# Fitting an antibody to a Cro/C1-type helix-turn-helix protein

A lone arginine sat on a strand of the binding site, a positive charge on a surface otherwise rich in glutamates. It belonged to the target, a Cro/C1-type helix-turn-helix DNA-binding domain-containing protein from Bacillales, against which a series of antibody Fv mutants was ranked. All the interfaces were computer models, and every effect on binding was predicted from them rather than measured.

Target sequence: MKYELGRCLLNERLMESGKSAEWLAKDLLIKPERIYDFIENKRVMPLKIAISIADSIGCDVGALYELIPNEYELKGE

Starting antibody: VH: QVQLVQSGAEVKKPGASVKVSCKASGYTFTRLAIHWVRQAPGQGLEWMGYINPGNGATKYNEKFKGKATMTSDTSASTAYMELSSLRSDDTAVYYCARGQPKAYYFKYWGQGTTVTVSS VL: DIVMTQSPSTLSASVGDRVTITCKASQSILKRLAWYQQKPGKAPKLLISDASKLHSGVPSRFSGSGSGTEFTLTISSLQPDDFATYFCQQYVGTPLTFGQGTKLEIK

Structure prediction before any mutation:
């Protein structure tokens, strides 16, 4: 993989857009607990949900996560 | 044994600049952000921002934009923070701290660097 | 910015007392809260993350609870080593913000 997903940025994107997690859940017709799980990195967003979230809050899908470039781990070195 | 070792104390006059270093060891330096936190004498902790050494990305607390510049040298596993146009109210202990992969709470801290700005 | 407000600012207590420190957030931070202990001249030491997760090497007399906007740190039986200042910190998003601190004085 070219990237790993790091910290979830959903709460930052919501704050920047002036919207709440509860607003987003209502807009997407899903329970707020699903949004909370994404924010807390308990669950990774499925692609379909990530696209819908990005559309609802007006950001790029790739801006929903920190992207960590993959590098070889030097185990024992 | 993750370790963050900072440069020594600095005494500066108003208008000068200072560059504090934070040398990291015990983990892959490029994978985790280095954050900077200040503590003025007798005061609480203020988050200043971070740098991701793997791609050079930075995020600054708006309060410190124009005051602080965060950089890193991946070949030396060292993060830097430069403070410009120093004023007496920049007198503080400055800490570096390492974030976690998916959360920005801090298990590992540098020992702190005291910067004193006096005329 | 999410404002973190601690109470009390200073707390005096005796060895063996149960003490509670409160941290309030200006908006929901879910459970994205950490507690730190800081002794004079030292960097902060992480005690708790995720509101209630005790980190290794932290005595079991420390506990945390809360969700949303109200959180507590409890020391069930105060020891002399617990003299310190305590900070909460939210990490639901940037800018990261700390409470103003609670100075715990023994005696």
């Amino acid at each position: 993989m070219k990237y790993e997903l790091g910290r979830c940025l959903l709460n930052e994107r919501l704050m920047e857009s002036g919207k709440s997690a509860e607003w987003l859940a209502k807009d997407l017709l899903i329970k707020p607990e699903r949004i909370y799980d994404f924010i807390e990195n308990k669950r990774v967003m499925p692609l379909k949900i990530a696209i819908s979230i990005a559309d609802s809050i007006g950001c790029d899908v790739g801006a929903l996560y920190e992207l960590i470039p993959n590098e070889y781990e030097l185990k024992g070195e | 044994q993750v370790q963050l070792v900072q440069s020594g104390a600095e005494v500066k006059k108003p208008g000068a600049s200072v560059k504090v270093s934070c040398k990291a060891s015990g983990y892959t330096f490029t994978r985790l952000a280095i954050h900077w936190v200040r503590q003025a004498p007798g005061q609480g902790l203020e988050w200043m921002g971070y740098i991701n050494p793997g791609n050079g990305a930075t995020k600054y607390n708006e309060k410190f934009k124009g005051k602080a510049t965060m950089t890193s040298d991946t070949s030396a596993s060292t993060a830097y923070m430069e403070l410009s146009s120093l004023r007496s109210d920049d007198t503080a202990v400055y800490y570096c701290a390492r974030g976690q992969p998916k959360a920005y709470y801090f298990k590992y801290w540098g020992q702190g660097t005291t910067v004193t700005v006096s005329s | 910015d999410i404002v973190m407000t601690q109470s009390p600012s200073t707390l005096s207590a005796s060895v063996g007392d149960r003490v509670t420190i409160t941290c309030k957030a200006s908006q929901s931070i879910l459970k994205r809260l950490a507690w730190y202990q800081q002794k004079p001249g030292k960097a902060p030491k992480l005690l708790i993350s995720d509101a209630s997760k005790l980190h290794s090497g932290v005595p079991s007399r420390f506990s945390g609870s809360g969700s949303g906007t109200e959180f507590t740190l409890t020391i069930s039986s105060l020891q002399p080593d617990d003299f310190a200042t305590y900070f909460c910190q939210q990490y639901v998003g940037t800018p990261l913000t700390f409470g103003q601190g609670t100075k715990l004085e023994i005696k």

Numbering runs sequentially along each chain, and antibody residues are marked heavy-chain or light-chain. Each mutant was made from the template, meaning the best design up to that point, and compared with it.

## Contacts across both chains

The first mutant combined heavy-chain T30->H and light-chain L30->R. The threonine, in CDR-H1, had hydrogen-bonded to target E71, while the leucine, in CDR-L1, had rested against the target's helical residues Y36, I39 and E40. The pair was predicted to impair binding and was dropped. No reliable pose emerged. Putting a charge against tyrosine and isoleucine may have been costly, but the two effects could not be separated.

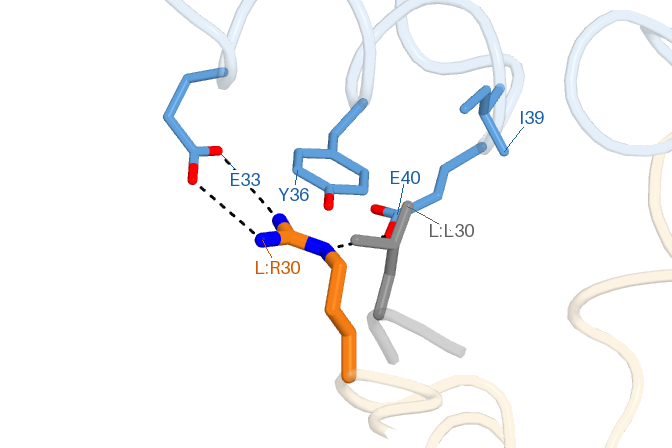
Light-chain L30->R with target E33, Y36, I39 and E40, showing the old side chain in gray, the new one in orange and target residues in blue. Here and below, any dashes link polar atoms that lie close in one sampled model; the text goes by what most predictions agree on, which may be fewer bonds.

Heavy-chain Y104->Q came together with light-chain Q27->W. The CDR-H3 tyrosine had lain against target R7 and hydrogen-bonded to E66, whereas the CDR-L1 glutamine only grazed target M15. This mutant came out far behind in the prediction and could not be placed with confidence. Glutamine lacks the aromatic face that suits an arginine neighbor, though the bulky tryptophan could also have been responsible.

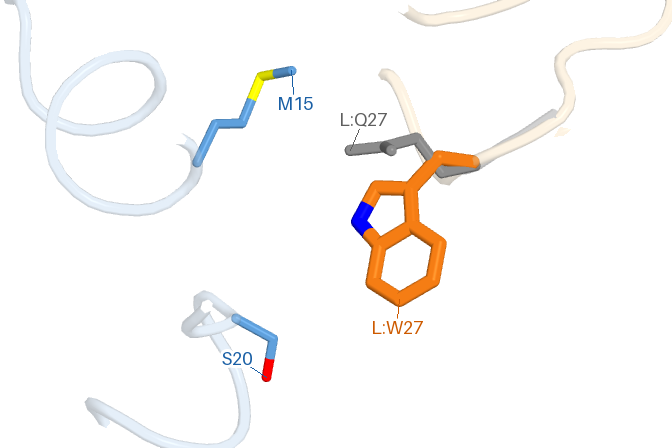
Light-chain Q27->W, overlaid on the template's pose, with target M15 and S20.

## The CDR3 loops around target R7

Heavy-chain P101->V replaced a proline that had lightly brushed target G6 and R7. Predicted binding was essentially unchanged, so proline stayed. The valine formed a backbone-to-backbone hydrogen bond with target R7, which apparently brought little net benefit.

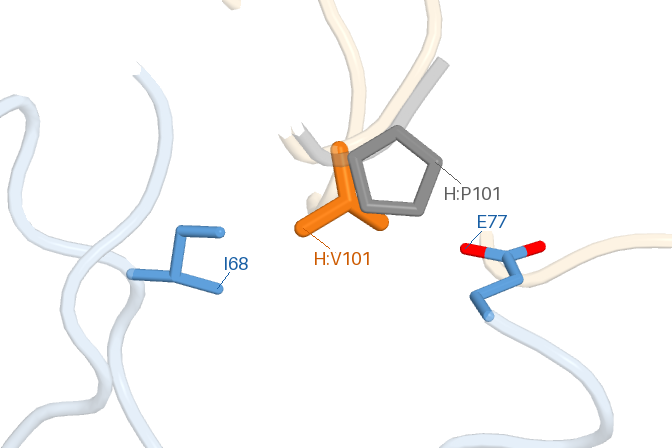
Heavy-chain P101->V with target I68 and E77.

Nearby, heavy-chain A103->R enlarged a residue that had only just reached target R7. The result was a large predicted loss, with no dependable pose. A long, positive side chain may have been both crowded and repelled by the target's own arginine.

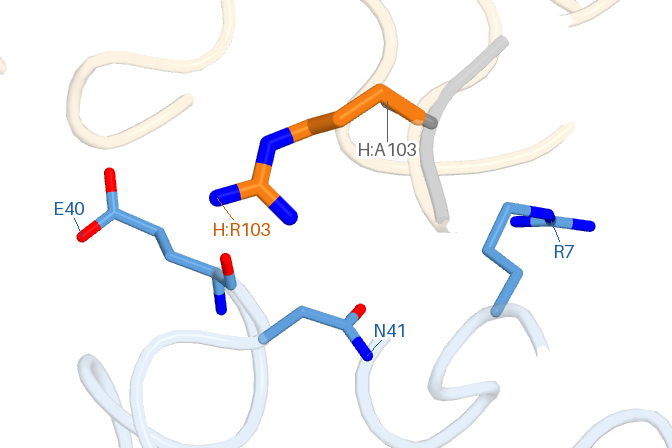
Heavy-chain A103->R, overlaid on the template's pose, with target R7, E40 and N41.

Heavy-chain G99->Q altered a CDR-H3 glycine that had no consistent contact with the target. The mutant was far inferior by the score, and its placement was uncertain. Contacts did not explain this, but the loop may have needed glycine's small size or backbone freedom.

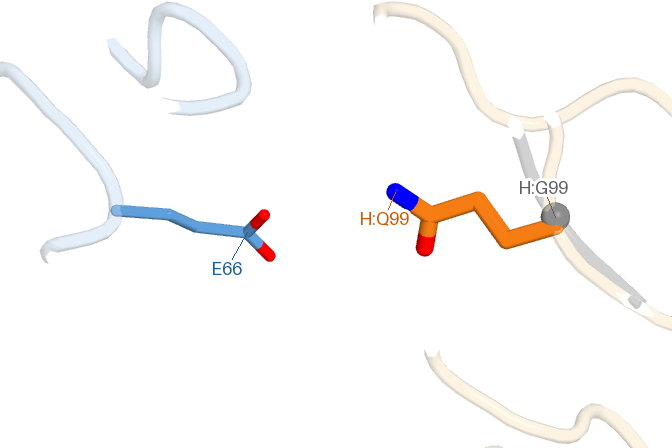
Heavy-chain G99->Q, overlaid on the template's pose, with target E66.

In CDR-L3, light-chain G93->R changed a glycine that had skimmed target R7, N11 and E12. It was expected to reduce affinity sharply, and the starting design remained the template. The modelling settled on no clear pose. Despite the nearby glutamate, this spot probably had trouble accommodating a long, positive side chain.

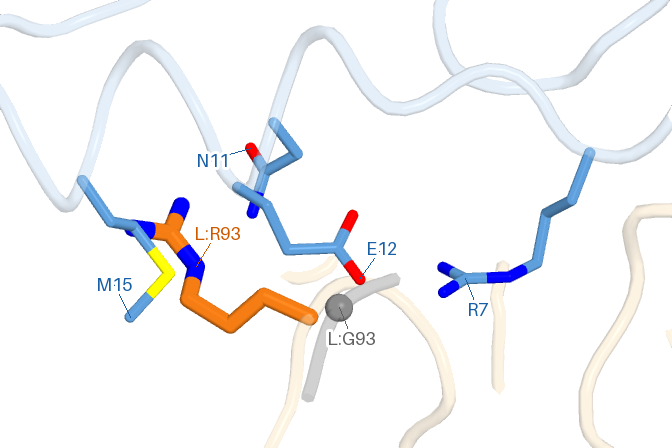
Light-chain G93->R, overlaid on the template's pose, with target R7, N11, E12 and M15.

## The heavy chain along the target's strands

Heavy-chain T30->I exchanged the threonine that hydrogen-bonded to target E71 for a nonpolar, similarly branched residue. It was predicted to improve binding and entered the template. The isoleucine itself made only faint contact with target P69, but other residues gained hydrogen bonds: heavy-chain T28 to target E71, heavy-chain R31 to the backbone of target P69, and heavy-chain P101 to target R7, backbone to backbone. The benefit may therefore have come from a subtle reseating of the loops.

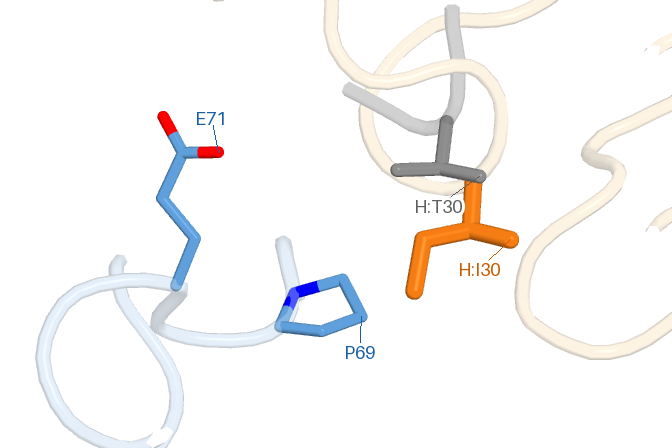
Heavy-chain T30->I with target P69 and E71.

Heavy-chain P101->I revisited the proline, whose backbone now bonded to that of target R7. The prediction put this mutant about level with the template, and it was not adopted. Isoleucine kept the same bond. As with valine, the side chain seemed to matter little where the main chain made the contact.

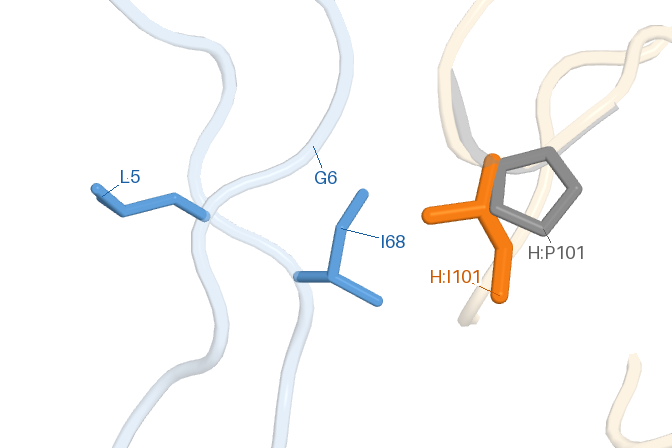
Heavy-chain P101->I with target L5, G6 and I68.

Heavy-chain R31->Y removed an arginine that had formed salt bridges with target E4 and E71, leaned on I68 and E71, and hydrogen-bonded to the P69 backbone. A large predicted loss followed, without a trustworthy pose. Tyrosine offers bulk but no positive charge, which these glutamates likely required of a partner.

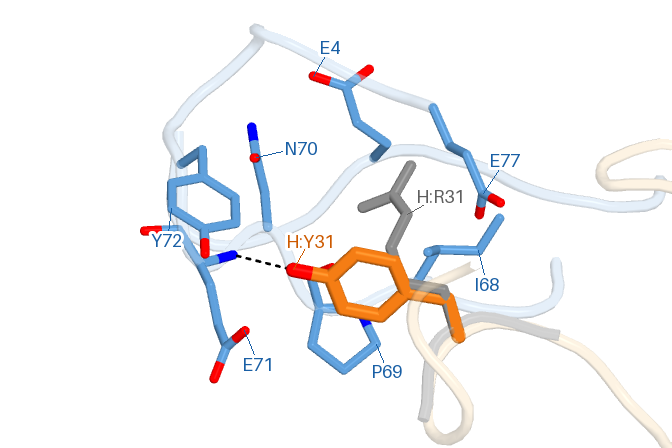
Heavy-chain R31->Y with target E4, I68, P69 and E71 among its neighbors.

The same heavy-chain R31->Y was then paired with light-chain L30->H, replacing both that arginine and the leucine against target Y36, I39 and E40. This mutant also fell far behind in the prediction and lacked a clear pose. Since the tyrosine alone had produced a large loss, little could be concluded about the histidine.

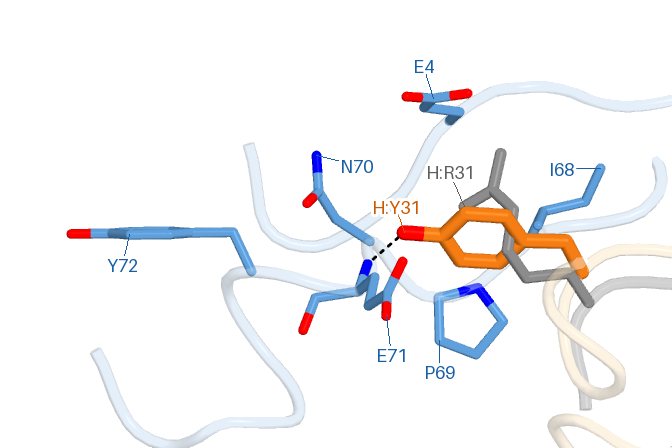
Heavy-chain R31->Y in the double mutant, with target residues including E4, I68, P69 and E71.

## The target's helices and the surrounding contacts

Light-chain R32->H changed a CDR-L1 arginine that had lain along target E40 and hydrogen-bonded to its backbone. It was predicted to impair binding severely, so arginine was retained. No convincing pose was found. Histidine's rigid, polar ring perhaps could not reproduce the packing of arginine's aliphatic stem.

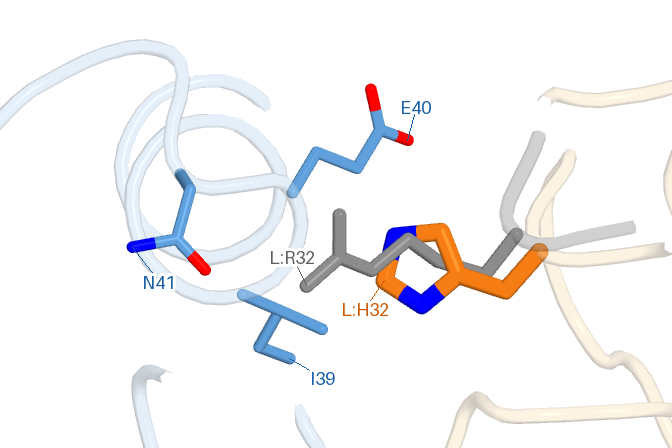
Light-chain R32->H with target I39, E40 and N41.

Heavy-chain G54->H and light-chain G93->N were introduced together. The first glycine, in CDR-H2, had made no lasting target contact, and the second had just brushed target E12. The mutant was superior by the score, and both mutations were carried forward. The histidine settled against target P69, while the asparagine packed against target E12 and M15 and hydrogen-bonded to the E12 backbone. Light-chain R32 also gained a hydrogen bond to target N41. Both new side chains plausibly filled unused space, but neither could be credited alone.

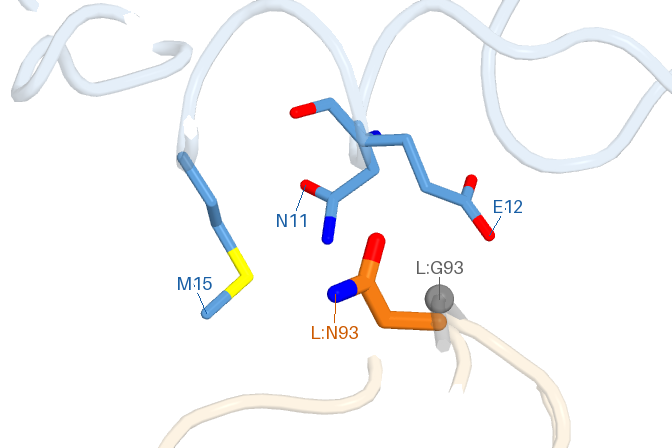
Light-chain G93->N with target N11, E12 and M15.

Another pair joined heavy-chain R31->E with light-chain L30->I. The arginine had held a salt bridge to target E4 and contacted I68, P69 and E71, and the leucine still covered target Y36, I39 and E40. The combination was expected to reduce affinity greatly, and its pose was unresolved. Reversing the charge among glutamates was the likelier cause, although isoleucine's different branching may have contributed.

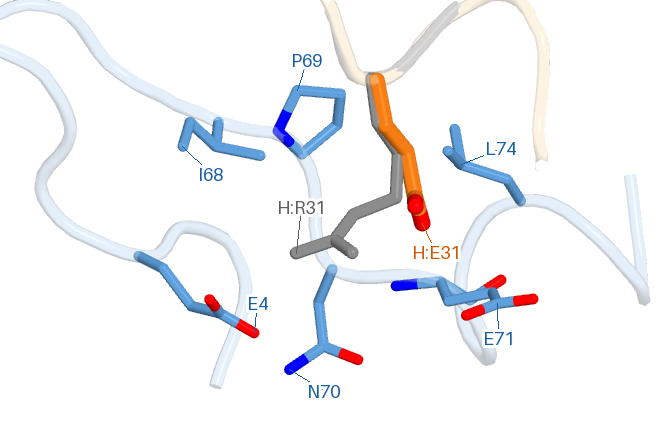
Heavy-chain R31->E, overlaid on the template's pose, with target residues including E4, I68, P69 and E71.

Light-chain N93->K replaced the asparagine that touched target E12 and M15 and bonded to the E12 backbone. By the score it was far inferior, and asparagine stayed. Lysine kept only the M15 contact, and light-chain R32 lost its bond to target N41. Together with the earlier arginine, this suggested that a compact hydrogen-bonding group suited the position better than a long, positive one.

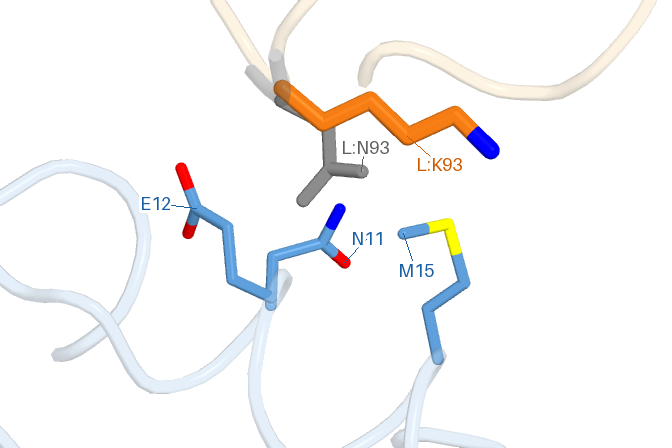
Light-chain N93->K with target N11, E12 and M15.

## Around target E40 and N41

Heavy-chain K102->G removed a CDR-H3 side chain that had rested on target G6 and N41. The predicted loss was large, and the template kept its lysine. With no secure pose to inspect, lost packing and a floppier loop were both plausible causes.

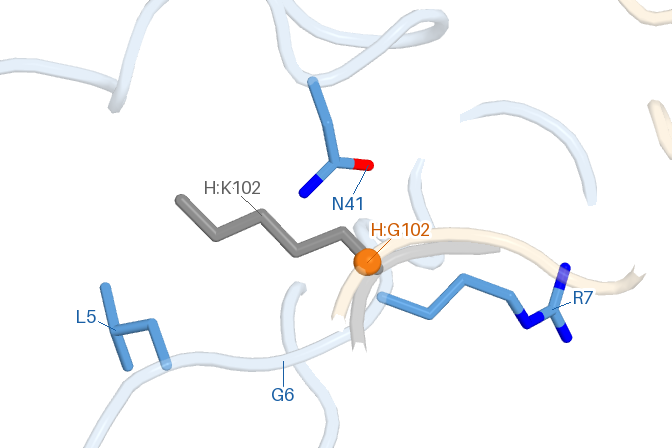
Heavy-chain K102->G, overlaid on the template's pose, with target L5, G6, R7 and N41.

Light-chain R32->L replaced the arginine that lay against target E40 and hydrogen-bonded to its backbone and to N41. This mutant came out ahead in the prediction and became the template. Leucine packed against target I39 as well as E40. Backbone hydrogen bonds appeared from heavy-chain K102 to target N41 and from light-chain V92 to target R7, while heavy-chain P101 lost its bond to target R7. Given the histidine result, aliphatic packing seemed more valuable here than charge or polarity.

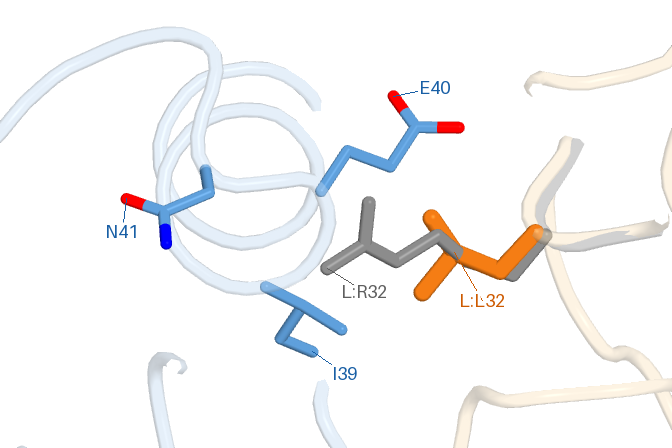
Light-chain R32->L with target I39, E40 and N41.

## The whole interface

The best design overall carried heavy-chain T30->I and G54->H with light-chain R32->L and G93->N. It was predicted to bind far better than the starting antibody, and its interface was modelled with confidence.

Final antibody: VH: QVQLVQSGAEVKKPGASVKVSCKASGYTFIRLAIHWVRQAPGQGLEWMGYINPHNGATKYNEKFKGKATMTSDTSASTAYMELSSLRSDDTAVYYCARGQPKAYYFKYWGQGTTVTVSS VL: DIVMTQSPSTLSASVGDRVTITCKASQSILKLLAWYQQKPGKAPKLLISDASKLHSGVPSRFSGSGSGTEFTLTISSLQPDDFATYFCQQYVNTPLTFGQGTKLEIK

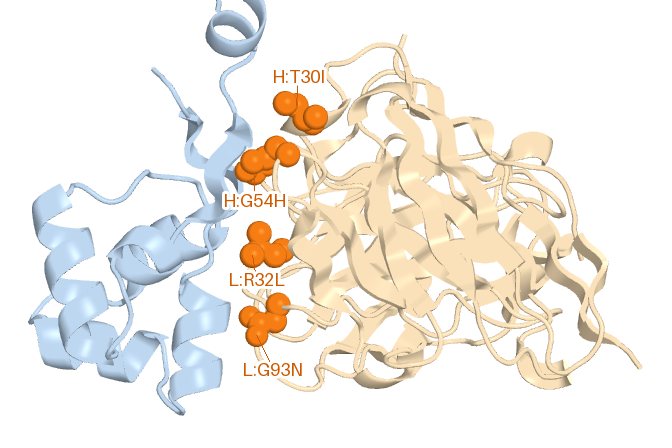
The final complex, with the target in pale blue, the antibody in pale orange and the side chains that differ from the start as orange spheres.

Along the target's strands, the predictions favored arginine at heavy-chain 31, pairing with target E4 and reaching the P69 backbone. Beside it they preferred nonpolar isoleucine at heavy-chain 30, which ended up against target L74. Heavy-chain H54 covered target P69, and aromatic heavy-chain Y104 met target R7 and E66, though neither position was changed alone. Heavy-chain K102 supplied a long side chain against target N41, whereas heavy-chain 101 accepted proline, valine or isoleucine about equally.

On the helices, the favored design placed leucines at light-chain 30 and 32 over target I39 and E40, with the evidence isolated only for 32. At light-chain 93 it used a compact, neutral asparagine that hydrogen-bonded to target N11 and the E12 backbone, while heavy-chain K59 supplied the salt bridge to that glutamate.

The predictions argued against losing the positive charge at heavy-chain 31, stripping heavy-chain 102 to glycine, putting long side chains at heavy-chain 99 or 103, and placing histidine at light-chain 32. Acidic as this site was, they also disfavored adding arginine or lysine at light-chain 93: positive charge appeared useful only where the side chain also fitted.